User: The target is molybdopterin-guanine dinucleotide biosynthesis protein from Propionibacteriales.

Target sequence: MRSDDPARMEQMRTWLRQVAAALDLDPRLVLDHEEELLGLVAAVAHGPTRPGAPLTAFLVGVAAGRGAEVPPLTARVAALVDEGDWPEARRQVRPTSR

Starting antibody Fv, with heavy (HC) and light (LC) chains each numbered sequentially: VH: QVQLQESGPGLVKPSETLSLTCTVSGFSRFPRAIHWVRQAPGKGLEWLGVIRSQGLTHYNTPFTSRLTISVDTSKNQFSLKLSSVTAADTAVYYCARLAETGPDHWGQGTLVTVSS VL: EIVLTQSPDFQSVTPKEKVTITCRASQSAYNSLHWYQQKPDQSPKLLIKHATTLESGIPSRFSGSGSGTDFTLTINSLEAEDAATYYCQQSLNFPRTFGQGTKLEIK

All structures and binding effects here are computed, not measured.

Does the HC R29H + R32M variant bind the target less well than the starting design?

Reply: Yes, it is predicted to bind far less well. In the parent, HC R29 hydrogen-bonds to the backbone of target E83 and G84. HC R32 rests against target D82 and W86, hydrogen-bonds to the G84 and W86 backbone, and forms a salt bridge with E88. The variant has no reliable pose. Losing two positive charges beside this acidic stretch is a plausible cause.

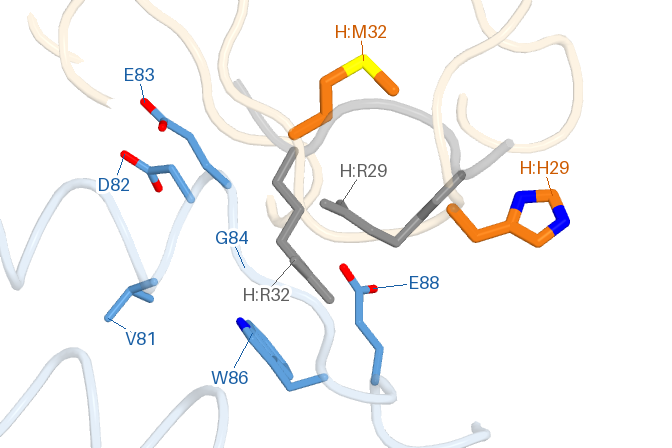
HC R29H + R32M overlaid on the parent's pose near target D82, E83, G84, W86 and E88, with old side chains gray, new ones orange and target residues blue. Only one of the repeated predictions is pictured each time, with dashes for its possible hydrogen bonds; some don't hold up in repeat predictions, and the text doesn't count them.

User: What does HC R32S + LC Y30D do to the strength of the complex?

Reply: It greatly weakens the predicted complex, leaving no dependable pose. Serine lacks the reach and charge of HC R32, while aspartate replaces an LC ring that lies against target E69, P71 and P72, and might repel E69. Either mutation could be responsible.

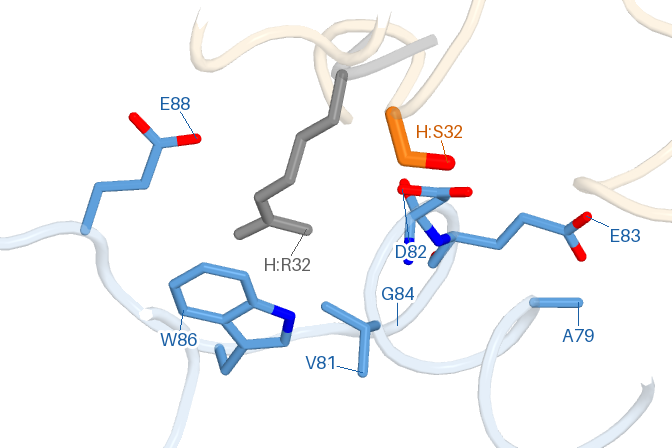
HC R32S overlaid on the parent's pose near target D82, G84, W86 and E88.

User: Does HC S53D tend to improve or spoil binding?

Reply: It spoils predicted binding badly. The parent's HC S53 hydrogen-bonds through its backbone to target D82. The variant cannot be placed with confidence, but a carboxylate so near D82 probably meets repulsion.

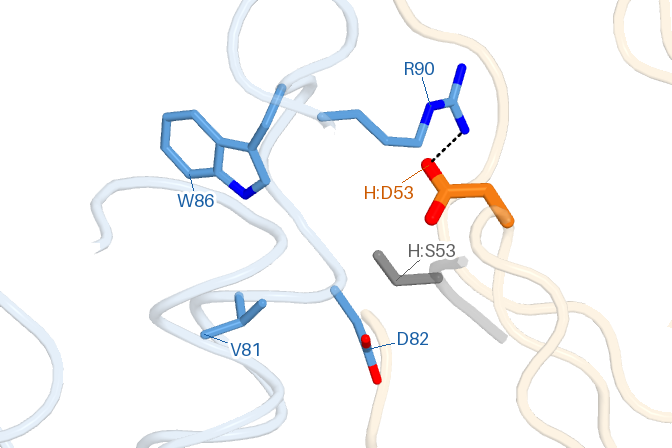
HC S53D with target V81, D82, W86 and R90.

User: How does HC Q54G + T101L fare compared with the parent?

Reply: It fares better in the prediction and becomes the parent. HC L101 gives up threonine's side-chain hydrogen bond to target E83 but keeps the backbone one, and its packing spreads from L80 to A79 and E83. Leucine plausibly suits this partly nonpolar helix face. HC Q54 only grazes target H46 and G47, and glycine still grazes H46.

The pose shifts: HC L56 meets target A43 and the HC G102 backbone bonds to E83, while HC R52 and LC L92 lose packing against target D82 and P72, respectively. Neither mutation can take the credit alone.

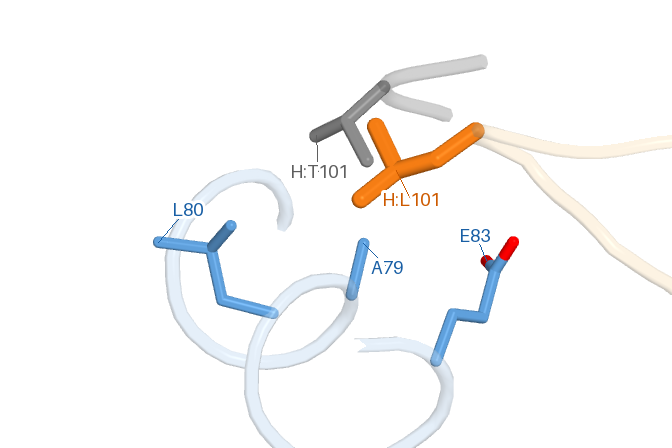
HC T101L with target A79, L80 and E83.

User: Does HC R29K bind less well than this parent?

Reply: No, it is predicted to bind about as well, and the parent stays. HC R29 now forms a salt bridge with target D85, whereas lysine hydrogen-bonds to the G84 backbone. One polar contact seems to offset the other.

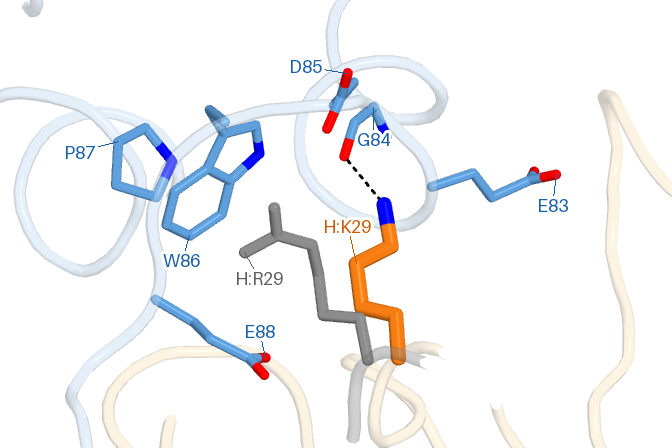
HC R29K with target E83, G84 and D85.

User: What does HC R52L do to the strength of the complex?

Reply: It weakens the modelled complex severely. HC R52 forms a salt bridge with target D82, and the variant has no trustworthy pose. Leucine cannot pair with a carboxylate, which suggests that this pairing anchors the interface.

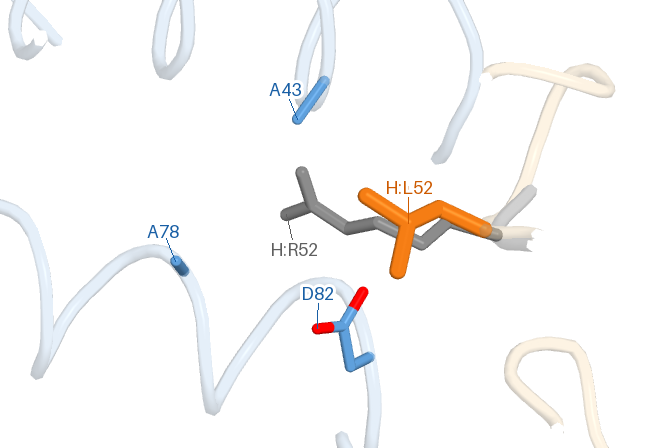
HC R52L overlaid on the parent's pose near target A43, A78 and D82.

User: Does HC R52K + LC L92Y improve or spoil binding?

Reply: It is expected to spoil it greatly, and no clear pose emerges. Lysine keeps the charge facing target D82 but lacks arginine's broad hydrogen-bonding tip. Tyrosine adds bulk where LC L92 sits against target P71. Their effects cannot be separated here.

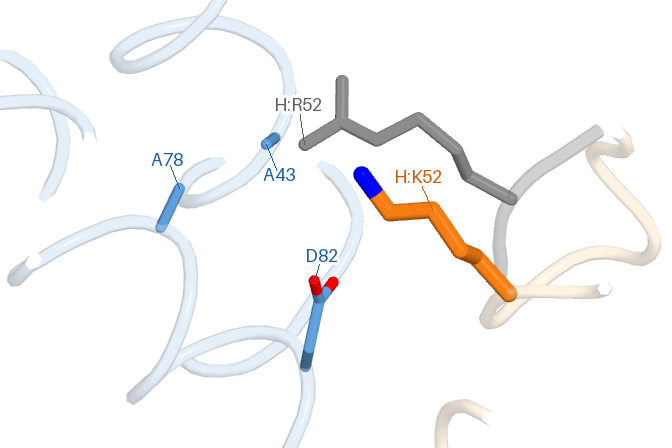
HC R52K with target A43, A78 and D82.

User: How does LC N93K fare against the target?

Reply: It is predicted to fare better and is carried forward. LC N93 has no consistent target contact, while lysine just reaches target E36. So light a contact explains little, though attraction between the opposite charges may help.

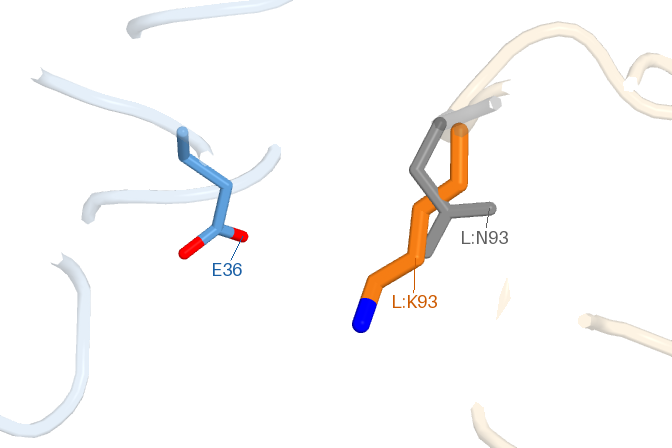
LC N93K with target E36.

User: Does HC R52G + E100Q bind less well than the parent?

Reply: Yes, far less well in the prediction. Glycine loses the salt bridge to target D82. HC Q100 keeps the backbone hydrogen bond to target E83 and adds packing against A79. HC S53 leaves target W86 and bonds to the V81 backbone, and LC K93 gains a salt bridge with target E36. Given the HC R52L result, the missing arginine is the likelier cause.

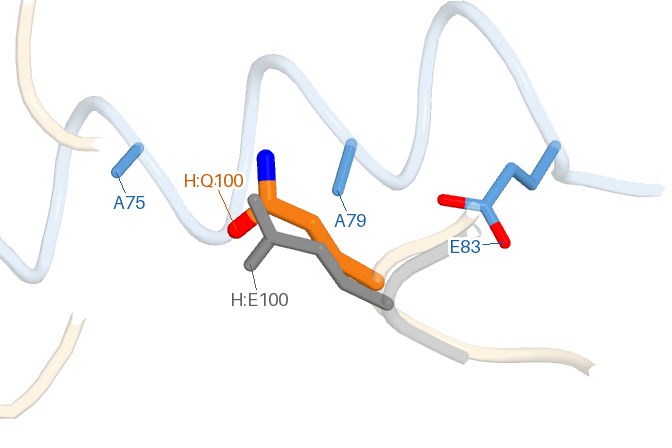
HC E100Q with target A75, A79 and E83.

User: What does HC R29H + LC S32F do to the strength of the complex?

Reply: It strengthens the predicted complex, and this variant becomes the parent. LC S32 only brushes target A75, whereas phenylalanine lies against both P72 and A75, a nonpolar patch suited to a ring. HC R29, here hydrogen-bonded to the target E83 backbone, gives way to a histidine that skims E83 and G84. The new packing is a plausible explanation, but neither mutation is tested alone.

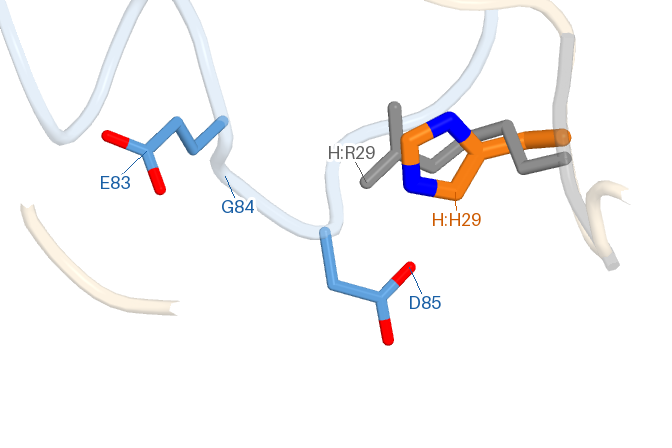
HC R29H with target E83, G84 and D85.

User: Does HC R32Y tend to improve or spoil binding?

Reply: It tends to spoil predicted binding. Tyrosine stays against target D82 but loses the W86 packing, the hydrogen bonds to the G84 and W86 backbone, and the E88 salt bridge. In a shifted pose, HC H29 meets target A89 and R90 and HC F30 meets target V93, apparently without making up the loss.

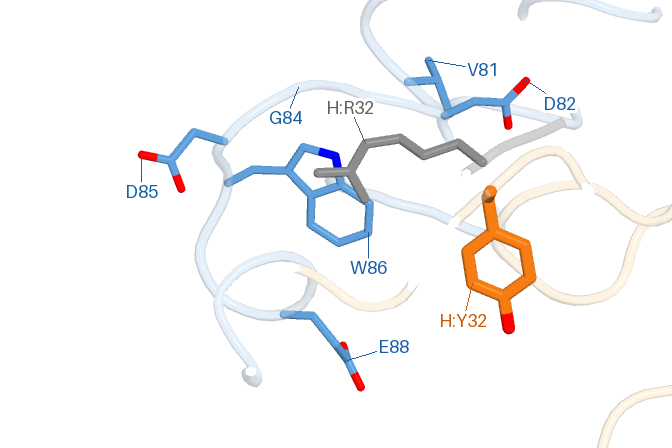
HC R32Y with target D82, G84, W86 and E88.

User: How does HC R32V fare compared with the parent?

Reply: It fares worse in the model. Valine keeps the packing against target D82 and W86 but none of arginine's polar bonds. The pose moves, bringing HC H29 against target D85 and bonding HC S53 to the target H46 backbone. Packing alone seems insufficient at HC position 32.

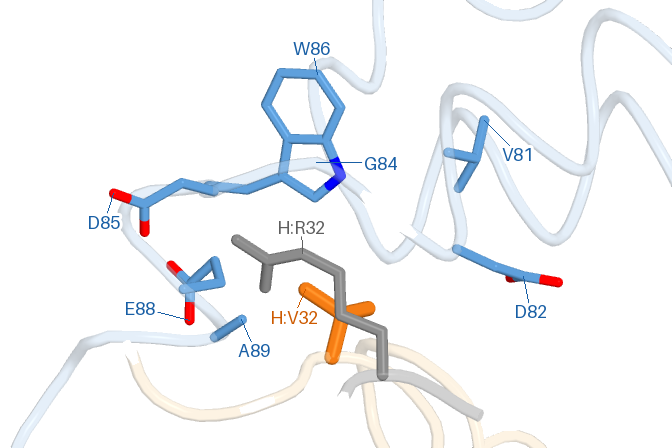
HC R32V with target D82, G84, W86 and E88.

User: Does HC F30L + R32K bind less well than the parent?

Reply: No, predicted binding is about the same, so the parent stays. HC K32 loses the salt bridge to target E88 but keeps the packing and the hydrogen bonds to the G84 and W86 backbone. HC F30 grazes target E88, whereas leucine rests against R91, and in the shifted pose HC S53 hydrogen-bonds to target E88. Set beside tyrosine and valine, lysine suggests that bonding to the loop's backbone matters most, although the new contacts may be compensating.

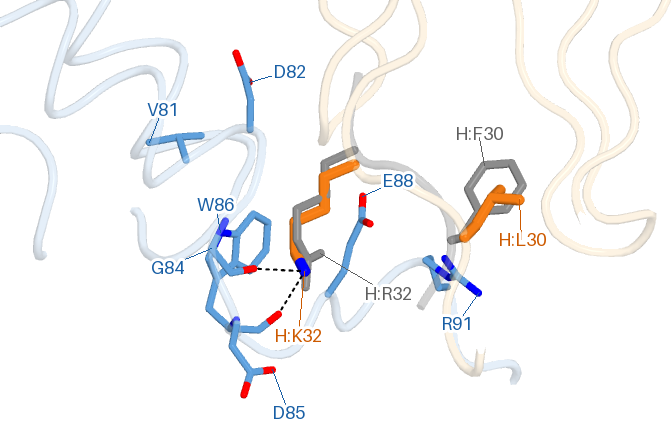
HC F30L + R32K with target D82, G84, W86, E88 and R91.

User: What does HC L56I do to the strength of the complex?

Reply: Nothing notable is predicted, and it is not kept. Both side chains lie against target A43 and H46, so this spot appears to accept either branching pattern.

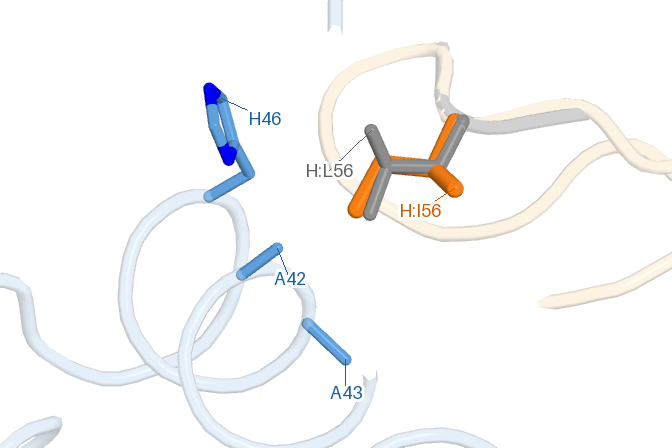
HC L56I with target A42, A43 and H46.

User: Does HC G54Y + L101I improve or spoil binding?

Reply: It spoils computed binding. HC I101 keeps leucine's contacts with target A79, L80 and E83. Where glycine only grazes target H46, HC Y54 presses against H46, G47 and R90 and hydrogen-bonds to the R90 backbone. However, the pose shifts and HC S53 comes away from target W86. The ring may displace the loop, or isoleucine may fit less comfortably; the contacts do not settle which.

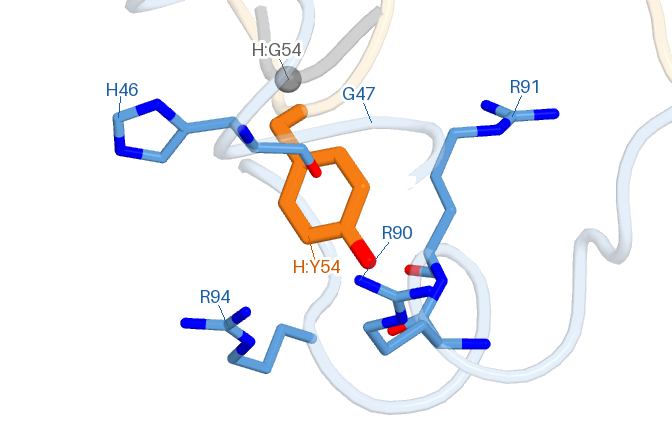
HC G54Y with target H46, G47 and R90.

User: How does HC R52N fare against the target?

Reply: It is predicted to fare worse than the parent. Asparagine scarcely reaches target D82, and the salt bridge disappears. HC S53 again trades its packing against target W86 for a hydrogen bond to the V81 backbone. A short, neutral polar group seems a poor substitute for arginine.

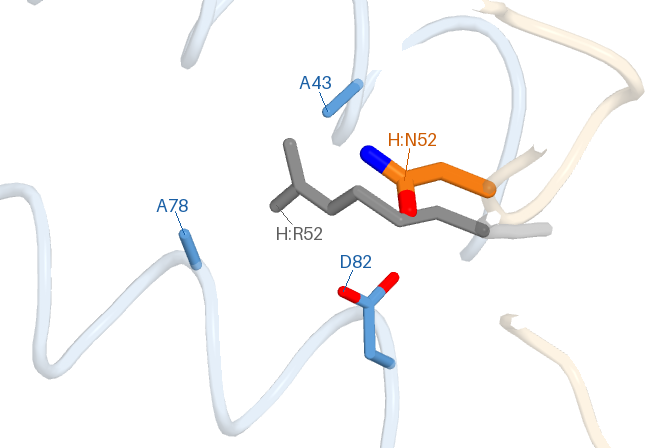
HC R52N with target A43, A78 and D82.

User: Does HC R52Y + S53I bind less well than the parent?

Reply: Yes, it is predicted to bind far less well, with no reliable pose. Tyrosine removes the charge that pairs with target D82, and isoleucine may crowd the place where HC S53 meets target W86. Both could contribute.

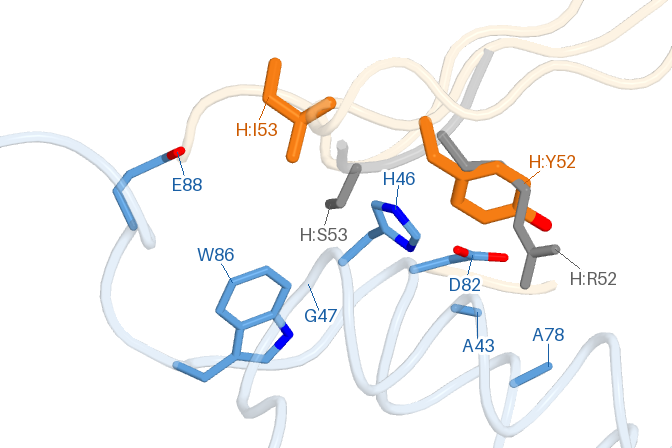
HC R52Y + S53I overlaid on the parent's pose near target H46, D82 and W86.

User: What does HC R52K + L56I do to the strength of the complex?

Reply: It weakens the predicted complex. HC K52 keeps the salt bridge with target D82 and HC I56 still meets target A43 and H46, but HC S53 loses its packing against target W86. Since HC L56I alone is neutral, lysine is the likely cause. Arginine's shape seems to matter along with its charge.

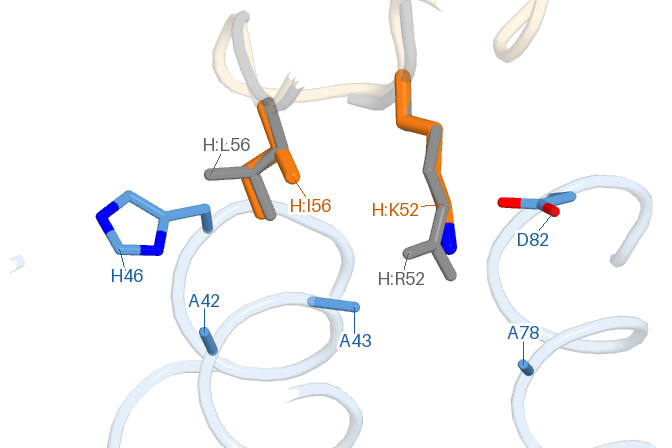
HC R52K + L56I with target A43, H46 and D82.

User: Which design is best overall?

Reply: The one carrying HC R29H + Q54G + T101L and LC S32F + N93K. It is predicted to bind far better than the start, with a confidently modelled interface.

Final sequence: VH: QVQLQESGPGLVKPSETLSLTCTVSGFSHFPRAIHWVRQAPGKGLEWLGVIRSGGLTHYNTPFTSRLTISVDTSKNQFSLKLSSVTAADTAVYYCARLAELGPDHWGQGTLVTVSS VL: EIVLTQSPDFQSVTPKEKVTITCRASQSAYNFLHWYQQKPDQSPKLLIKHATTLESGIPSRFSGSGSGTDFTLTINSLEAEDAATYYCQQSLKFPRTFGQGTKLEIK

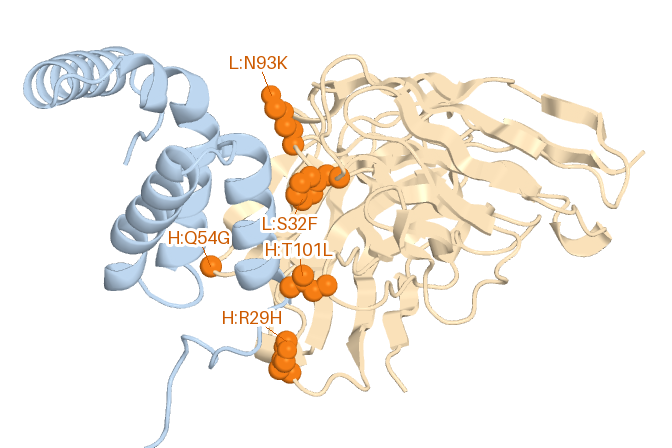
The whole final complex, with the target pale blue, the binder pale orange and side chains that differ from the start as orange spheres.

User: What does this target want from a binder?

Reply: The predictions favor long, positive side chains facing the acidic stretch from target D82 to E88. Arginine is preferred at HC 52, paired with target D82, and every variant replacing it does worse. HC 32 favors a donor that reaches the target G84 and W86 backbone: arginine, or lysine when accompanied by HC F30L.

Around these anchors, the backbone of HC E100, L101 and G102 holds target E83, and nonpolar or aromatic side chains cover the helices. HC L101 lies on target A79 and L80, leucine or isoleucine at HC 56 on target A43 and H46, and LC Y30, F32 and L92 across target P71, P72 and A75. Lysine is favored at LC 93, near target E36, while HC 29 appears tolerant.

The predictions argue against neutral replacements at HC 32 or 52 and against aspartate at HC 53. Bulky residues at HC 53 or 54 also look unfavorable, though that evidence comes only from paired mutations.